# Nanobody designs against a Xanthomonadaceae plasmid stabilization protein

Target sequence: MRVYWPPSAHAKPLEIQAYLKEHVPAMAKAVTVALARRALELGHSPAMGRALPRYAPAEVRELLERPYRLIYRVTPTQVDILTVLHYRQLMPSDLTDLQTLSAFGLV

Starting nanobody: QVQLVESGGGLVQAGGSLRLSCAASGSIPRKNLMGWYRQAPGKQRELVATIASDGRAKYADSVKGRFTISRDNAKNTVYLQMNSLKPEDTAVYYCRHLAVVRGDILSYWGQGTQVTVSS

Folding the sequences together gives this model.
Amino acid sequence: MRVYWPPSAHAKPLEIQAYLKEHVPAMAKAVTVALARRALELGHSPAMGRALPRYAPAEVRELLERPYRLIYRVTPTQVDILTVLHYRQLMPSDLTDLQTLSAFGLV
Amino acid sequence: QVQLVESGGGLVQAGGSLRLSCAASGSIPRKNLMGWYRQAPGKQRELVATIASDGRAKYADSVKGRFTISRDNAKNTVYLQMNSLKPEDTAVYYCRHLAVVRGDILSYWGQGTQVTVSS
Repeated sequence: MRVYWPPSAHAKPLEIQAYLKEHVPAMAKAVTVALARRALELGHSPAMGRALPRYAPAEVRELLERPYRLIYRVTPTQVDILTVLHYRQLMPSDLTDLQTLSAFGLV
Repeated sequence: QVQLVESGGGLVQAGGSLRLSCAASGSIPRKNLMGWYRQAPGKQRELVATIASDGRAKYADSVKGRFTISRDNAKNTVYLQMNSLKPEDTAVYYCRHLAVVRGDILSYWGQGTQVTVSS
């Protein structure tokens, strides 16, 4: 199954890497490589992340890569990466808000 | 906290235009989204248009090419220019402010303004 990174979602690992390079440079590459590898695994195992039933009937899931979470949607044809969040960040209350906030890069 | 004051609703003939305004006051985060939602009787509320503090905007398919969202950041005010109005645009229009601050999602709504488009 194809794994798609919209531009706003693709920007999130780059923001994380830039932050880590300045503050914890030894971890910057390892974290972004791990996030990329975890996202590729979703192509083979789209159901491996934990389902977020708040967004039903849309199949939205989270895949943990500590301290981050990949937030993604499974469609019949592909996996769409919506965003990458720190585990402490709150999730939007409904799908419309998740889609709107992620499209504008706020989550 | 953010307070929202809407204005500009009313009755207009099909094909006409209206301009909605929403002034935000209070503690307004630098990065925010403002937008318009609408709810017609017996229908679910739907997103109409959203604009970010940097000016990027998105529209519902049903209003593309007819509605324009804009904002004046100095006045913390968002506008919805509605042209070529149709009876199906009849609804209560709500302004909304969204922001993410320290991982929390902050959401505020206006009281709503009625738009009625007569045929």

The site lies near the C-terminus of the target, a plasmid stabilization protein. A loop carrying target Gln89, Leu90 and Pro92 leads into a helical stretch with Asp97, Leu101 and Phe104, then a tail with Leu106. The nanobody meets this largely hydrophobic surface with all three binding loops, CDR1, CDR2 and CDR3.

Numbering is sequential along each chain, and residues are the binder's unless assigned to the target. Every structure and change in binding described here is a computed prediction, not a measurement.

1. In the starting design, Lys31 has no steady target contact, Leu33 rests on target Thr100, Leu101, Phe104 and Leu106, and Leu98 meets target Leu101. What does p.Lys31Asn/p.Leu33Ile/p.Leu98Gln do? Predicted affinity is far lower, and the nanobody cannot be placed reliably. Altering two hydrophobic contacts at once may be responsible, but no single edit can be blamed.

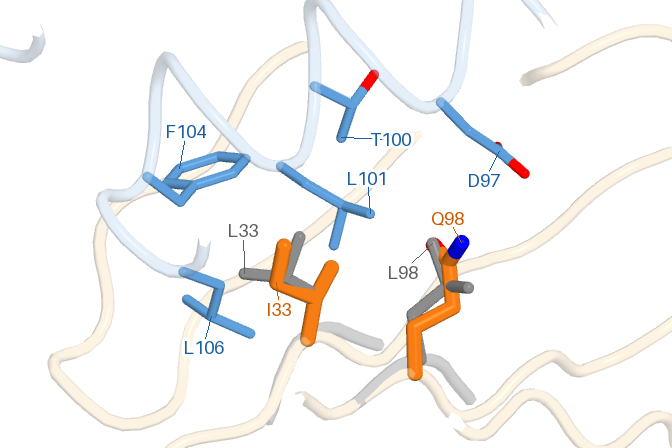
The edits p.Leu33Ile/p.Leu98Gln beside target Asp97, Thr100, Leu101, Phe104 and Leu106, with old side chains gray, new ones orange and target residues blue. Throughout, dashed lines are the polar contacts of just the one model drawn; the text counts only contacts that most of the models share.

2. Leu33 of CDR1 sits among target Thr100, Leu101, Phe104 and Leu106. How does p.Leu33Trp fare? It gives much lower predicted affinity than the start, with no dependable model of the complex. Tryptophan is hydrophobic too, so its bulk is the likely problem.

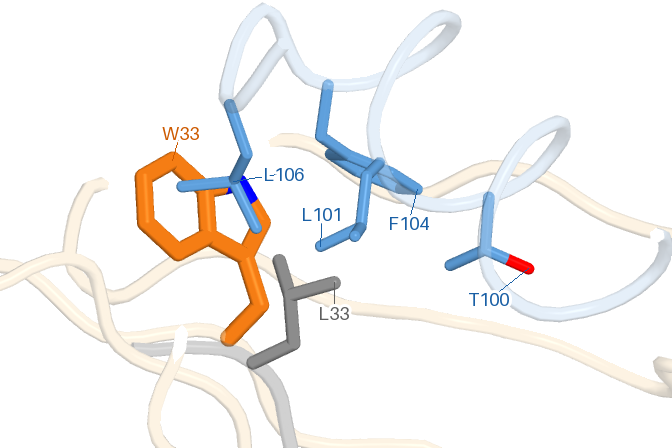
The edit p.Leu33Trp among target Thr100, Leu101, Phe104 and Leu106.

3. In CDR3, Arg96 forms a salt bridge with target Asp97, and Ala99 grazes target Leu106. What follows from p.Arg96Asn/p.Ala99Trp? Predicted affinity falls far lower, and the binding geometry is uncertain. Short, neutral asparagine cannot form the salt bridge, a plausible cause, although the large tryptophan may contribute.

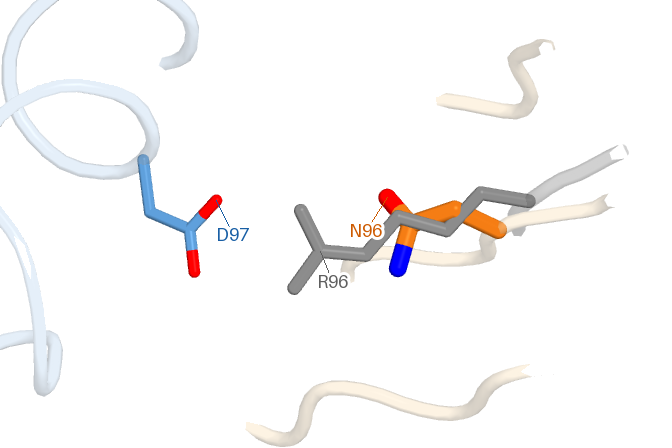
The edit p.Arg96Asn opposite target Asp97.

4. Leu33 occupies the hydrophobic patch around target Leu101, while Gly103 of CDR3 shares a backbone hydrogen bond with target Leu90. What about p.Leu33Arg/p.Gly103Arg? The result is much lower predicted affinity and no clear placement. Burying a charge at position 33 is probably costly, though the two edits are not separated.

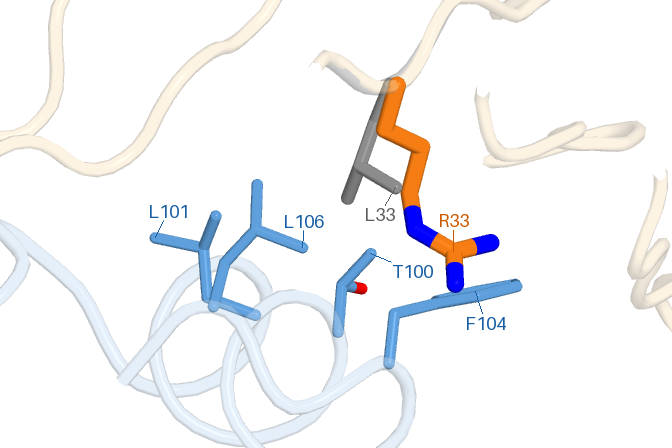
The edit p.Leu33Arg, overlaid on the earlier design's pose, with target Thr100, Leu101, Phe104 and Leu106.

5. Arg56 of CDR2 lies against target Phe104 and hydrogen-bonds to its backbone. Leu98 touches target Leu101, and Val100 touches target Leu106. How does p.Arg56Ser/p.Leu98Arg/p.Val100Ile compare with the start? Its predicted affinity is far lower. No trustworthy complex emerges, but serine may be too short to replace Arg56, and arginine may sit poorly beside target Leu101.

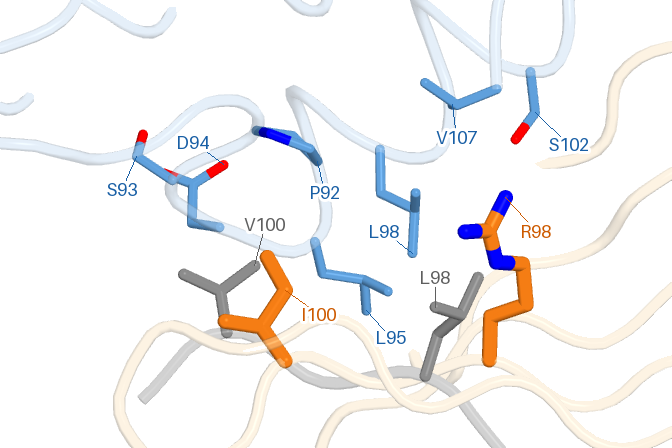
The edits p.Leu98Arg/p.Val100Ile, with target residues including Pro92, Asp94, Leu95 and Val107.

6. Next to Arg56 and its contacts with target Phe104, Ala57 just brushes the same residue. What is the effect of p.Arg56Leu/p.Ala57Thr? Predicted affinity is lower, so the start remains the best design so far. Leucine's side chain cannot donate a hydrogen bond, but without a reliable structure the cause stays open.

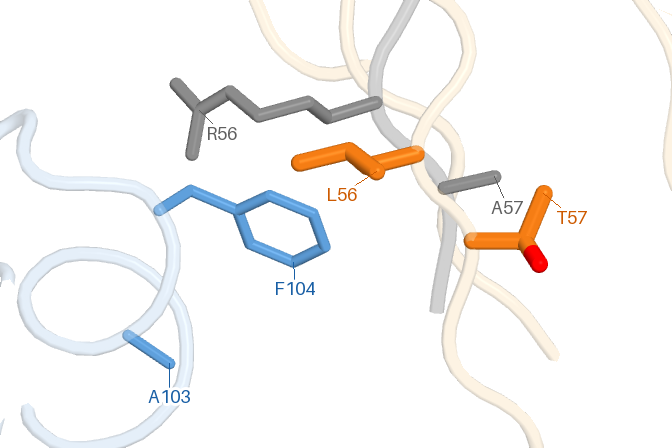
The edits p.Arg56Leu/p.Ala57Thr near target Ala103 and Phe104.

7. Leu33 contacts the target's hydrophobic patch, and Gly103 pairs with the backbone of target Leu90. What happens with p.Leu33Ile/p.Gly103Pro? Predicted affinity is higher, and both edits are carried forward. Ile33 keeps the same partners, while Pro103 retains the backbone pairing and adds a hydrogen bond from its backbone to target Gln89. Arg56 gains a bond to the backbone of target Ala103 and Ile105 reaches target Met91, although Thr50 eases off target Phe104 and Leu98 off target Leu101. Proline may stiffen CDR3 in a shape that suits the target loop, but this design cannot divide the credit.

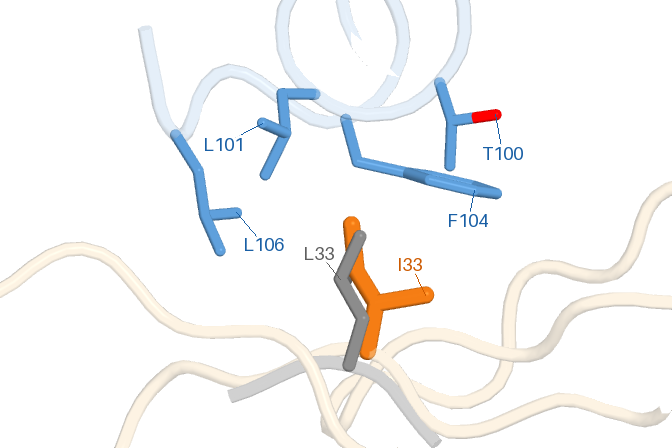
The edit p.Leu33Ile among target Thr100, Leu101, Phe104 and Leu106.

8. Ile105 of CDR3 now nestles against target Met91, Pro92 and Leu101. What does p.Ile105Val change? Predicted affinity is lower than for the best design so far. Of those partners valine keeps only target Pro92, while Leu98 picks up target Asp97. Isoleucine's extra carbon apparently helps span this hydrophobic surface.

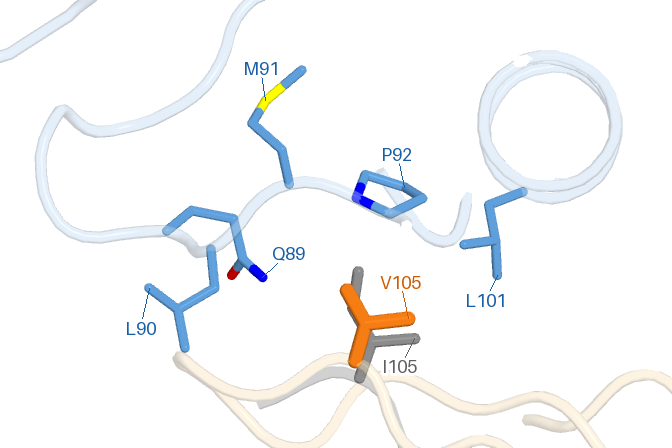
The edit p.Ile105Val with target Gln89, Leu90, Met91, Pro92 and Leu101.

9. The backbone of Pro103 bonds to target Gln89 and Leu90. How does p.Pro103Ala fare? It has lower predicted affinity. Alanine keeps the bond to target Leu90 but merely rests against target Gln89. Arg56 loses its bond to target Ala103 and Ile105 leaves target Met91, while Thr50 regains target Phe104. This single edit suggests that the proline ring helps position the wider interface.

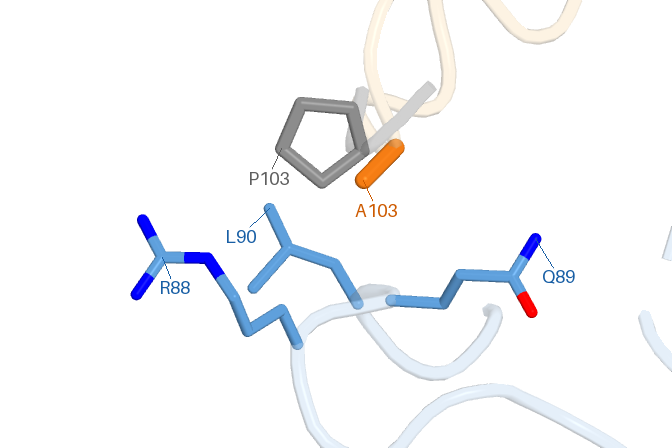
The edit p.Pro103Ala beside target Arg88, Gln89 and Leu90.

10. Lys31 skims target Leu106, and Pro103 holds target Gln89 and Leu90. What comes of p.Lys31Leu/p.Pro103Ile? Much lower predicted affinity results, with no settled binding arrangement. Losing proline's constraint is a likely contributor, though Leu31 may also matter.

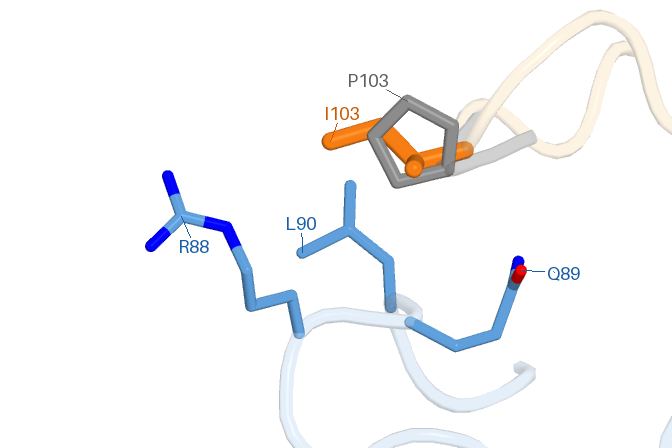
The edit p.Pro103Ile beside target Arg88, Gln89 and Leu90.

11. Pro103 and Ile105 together cover target Gln89 through Pro92, plus target Leu101. What about p.Pro103Asn/p.Ile105Tyr? Predicted affinity is far lower. Asn103 keeps the bond to target Leu90 but only leans on target Gln89, and Tyr105 meets target Pro92 and Leu101 but misses Met91. Val100 gains target Leu101, while Arg56 loses its bond to target Ala103. A looser loop and an ill-fitting ring could both contribute.

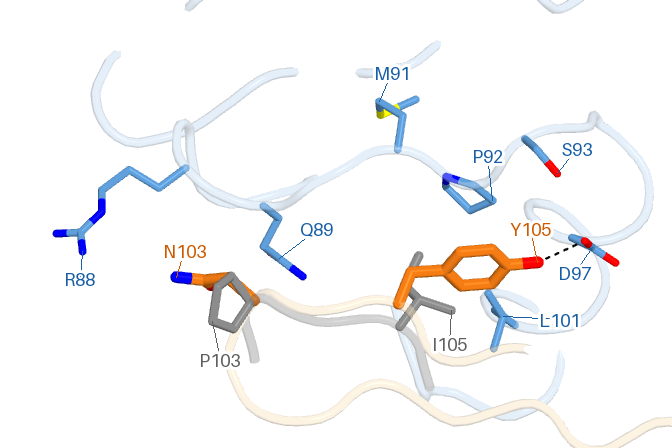
The edits p.Pro103Asn/p.Ile105Tyr, with target residues including Gln89, Met91, Pro92 and Leu101.

12. Ile33 sits in the hydrophobic patch, Leu98 lightly touches target Asp97, Leu101 and Leu106, and Pro103 bonds to the target loop. How does p.Ile33Gln/p.Leu98Val/p.Pro103Tyr compare? Predicted affinity is much lower, and the complex is poorly defined. Putting a polar amide in the patch while removing the proline may disturb two anchors at once.

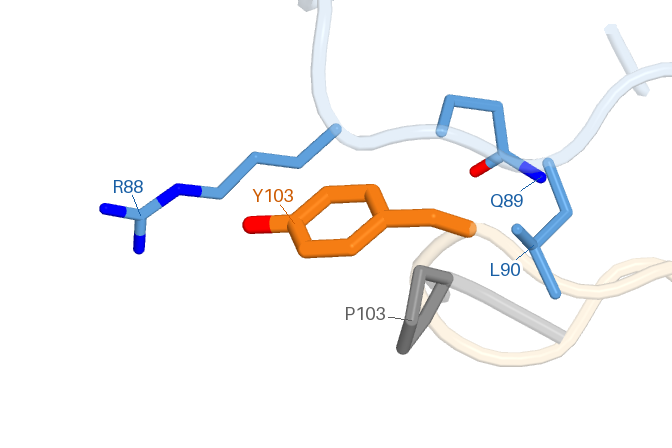
The edit p.Pro103Tyr, overlaid on the earlier design's pose, with target Arg88, Gln89 and Leu90.

13. Leu98 makes only glancing contact with target Asp97, Leu101 and Leu106. What does p.Leu98Tyr do alone? It leaves predicted affinity far lower, without a reliable placement. Light contact need not mean spare room, and the aromatic ring probably crowds the target helix.

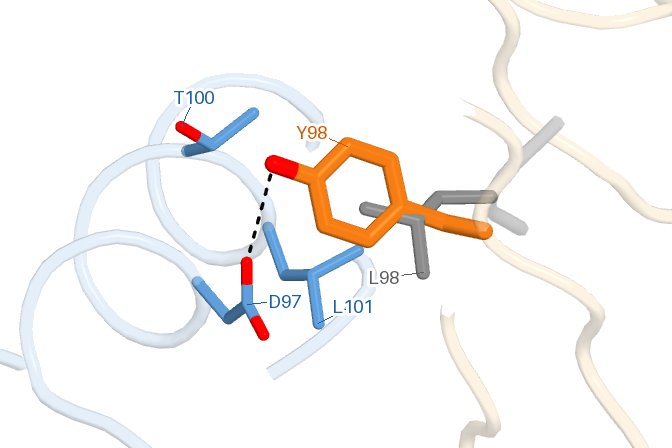
The edit p.Leu98Tyr facing target Asp97, Thr100 and Leu101.

14. Lys31 grazes target Leu106, Ala52 lies on target Phe104, and Asp104 brushes target Gln89 and Leu90. What follows from p.Lys31Asn/p.Ala52Gly/p.Asp104Asn? With higher predicted affinity, this becomes the best design so far. Asn31 settles against target Leu106, while Asn104 stays peripheral. Gly52 scarcely reaches target Phe104, which regains contact with Thr50 but loses its backbone bond to Arg56. A closer fit around the target's tail may explain the gain, though no edit is isolated.

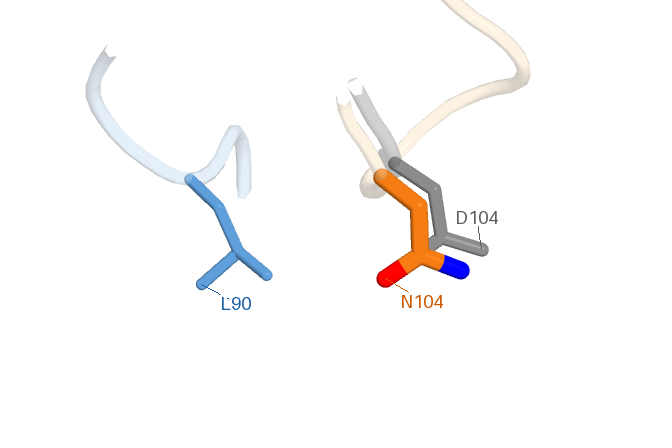
The edit p.Asp104Asn near target Leu90.

15. Ala99 skims target Leu106, Arg102 skims target Gln89, and Pro103 bonds to target Gln89 and Leu90. How does p.Ala99Met/p.Arg102Gly/p.Pro103Leu fare? Its predicted affinity is much lower. Met99 finds no steady partner, and Gly102 remains marginal. Leu103 touches target Arg88 and keeps the bond to target Gln89, but the backbone pairing with target Leu90 is gone, perhaps because the loop is more flexible.

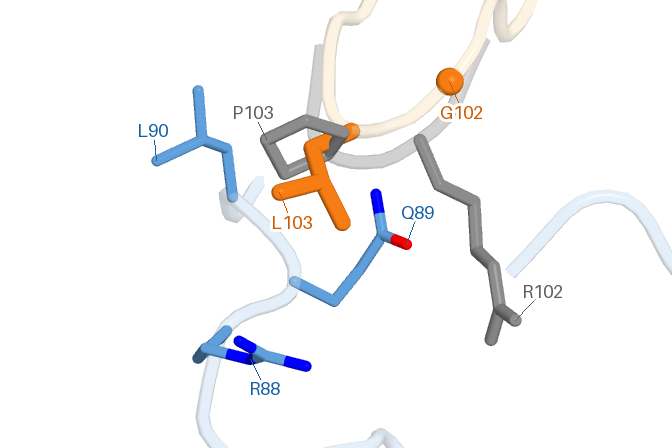
The edits p.Arg102Gly/p.Pro103Leu beside target Arg88, Gln89 and Leu90.

16. Leu98 now hovers at the edge of target Asp97, Thr100, Leu101 and Leu106. What is the effect of p.Leu98Gln? Predicted affinity is higher, and the edit is kept. Gln98 hydrogen-bonds to target Asp97 and lies along target Leu101, while Thr50 takes over from Ile33 against target Thr100. A slim chain with a polar tip seems to suit this boundary between charged and hydrophobic surface. All three edits of design 1 are now present, so their effect evidently depends on the accompanying residues at 52, 103 or 104.

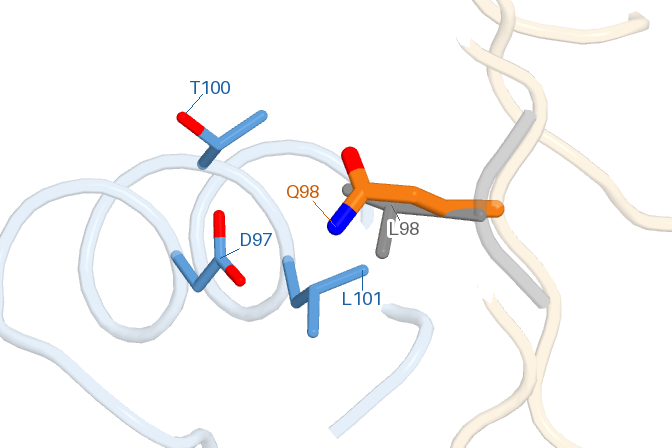
The edit p.Leu98Gln facing target Asp97, Thr100 and Leu101.

17. Asn32 just reaches target Leu106, and Arg102 lies near the like charge of target Lys12. What happens with p.Asn32Glu/p.Arg102Gln? Predicted affinity is far lower, and no convincing complex forms in the model. The contacts do not explain this, since easing the repulsion would be expected to help. An acid near the target's hydrophobic tail is one possible cost.

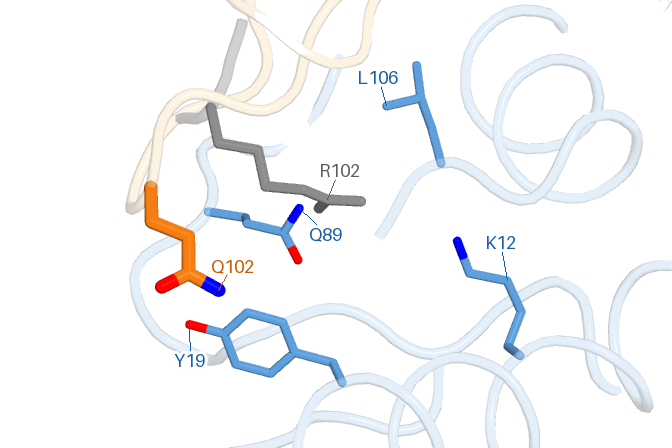
The edit p.Arg102Gln with target Lys12, Tyr19, Gln89 and Leu106.

18. Val100 rests on target Leu106, which Asn32 grazes, and Asn104 brushes target Gln89 and Leu90. What does p.Asn32Tyr/p.Val100Tyr/p.Asn104Tyr bring? It brings much lower predicted affinity. Tyr32 stays marginal, Tyr100 bonds to target Gln89 and touches target Leu106 and Val107, and Tyr104 meets target Leu90. However, Pro103 loses its bond to target Gln89, Ile105 leaves target Met91, and Lys58 leaves target Ala103. The rings seem to win contacts by displacing more useful ones.

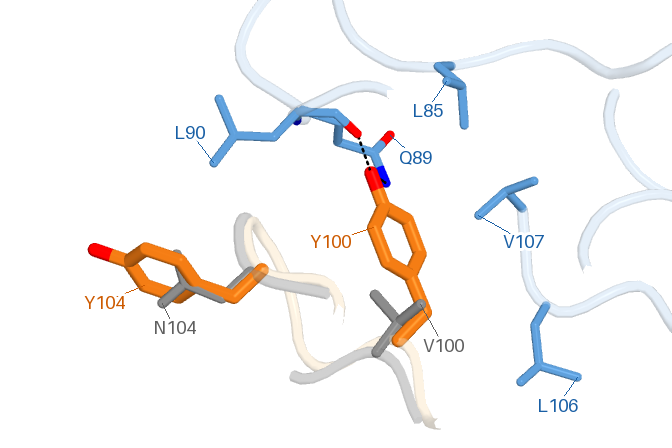
The edits p.Val100Tyr/p.Asn104Tyr with target Leu85, Gln89, Leu90, Leu106 and Val107.

19. Ile33 contacts target Leu101, Phe104 and Leu106, Gly52 skims target Phe104, and Pro103 bonds to the target loop. How does p.Ile33Gln/p.Gly52Ser/p.Pro103Leu compare? Predicted affinity is far lower, and the placement is uncertain. As in design 12, a polar residue at 33 and the loss of proline are plausible causes.

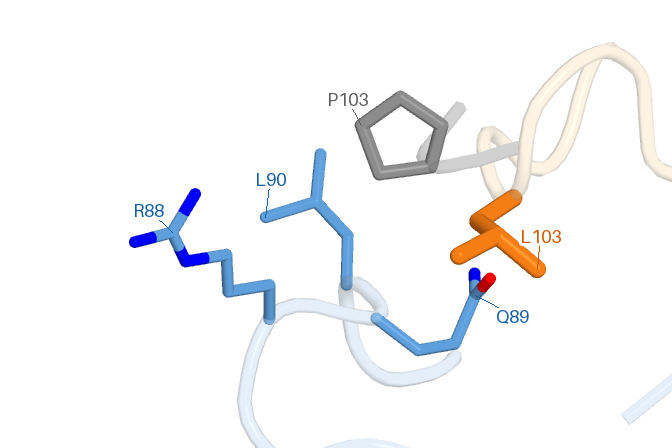
The edit p.Pro103Leu, overlaid on the earlier design's pose, with target Arg88, Gln89 and Leu90.

The best overall is design 16, which carries p.Lys31Asn/p.Leu33Ile/p.Ala52Gly/p.Leu98Gln/p.Gly103Pro/p.Asp104Asn. Its predicted affinity is far higher than that of the start, and its interface is modelled with confidence.

Final nanobody: QVQLVESGGGLVQAGGSLRLSCAASGSIPRNNIMGWYRQAPGKQRELVATIGSDGRAKYADSVKGRFTISRDNAKNTVYLQMNSLKPEDTAVYYCRHQAVVRPNILSYWGQGTQVTVSS

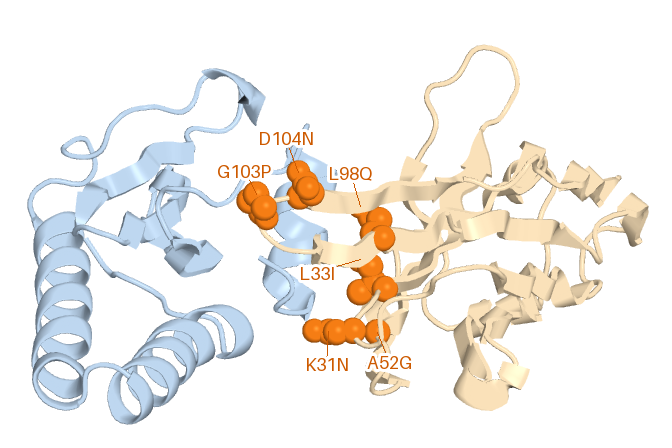
The final complex, with the target pale blue, the binder pale orange and side chains that differ from the start as orange spheres.

Against this target, the predictions favor moderately sized aliphatic side chains on the hydrophobic surface: Ile33 on target Leu101, Phe104 and Leu106, Val100 on target Leu106, and Ile105 across target Met91, Pro92 and Leu101. They favor proline at 103, whose backbone bonds to target Gln89 and Leu90, and polar partners for target Asp97, with Arg96 supplying a salt bridge and Gln98 a hydrogen bond. Thr50, Arg56 and Lys58 surround target Phe104, and framework Leu47 covers target Thr96. Asn31, Gly52 and Asn104 are supported only as a group.

Single edits argue against tryptophan at 33, tyrosine at 98, alanine at 103 and valine at 105. Combined edits also caution, less directly, against polar or charged residues at 33, other replacements for Pro103, removal of Arg56 or Arg96, and several bulky rings around the rim. The predictions favor keeping the loop and helix contacts together over adding new contacts at their expense.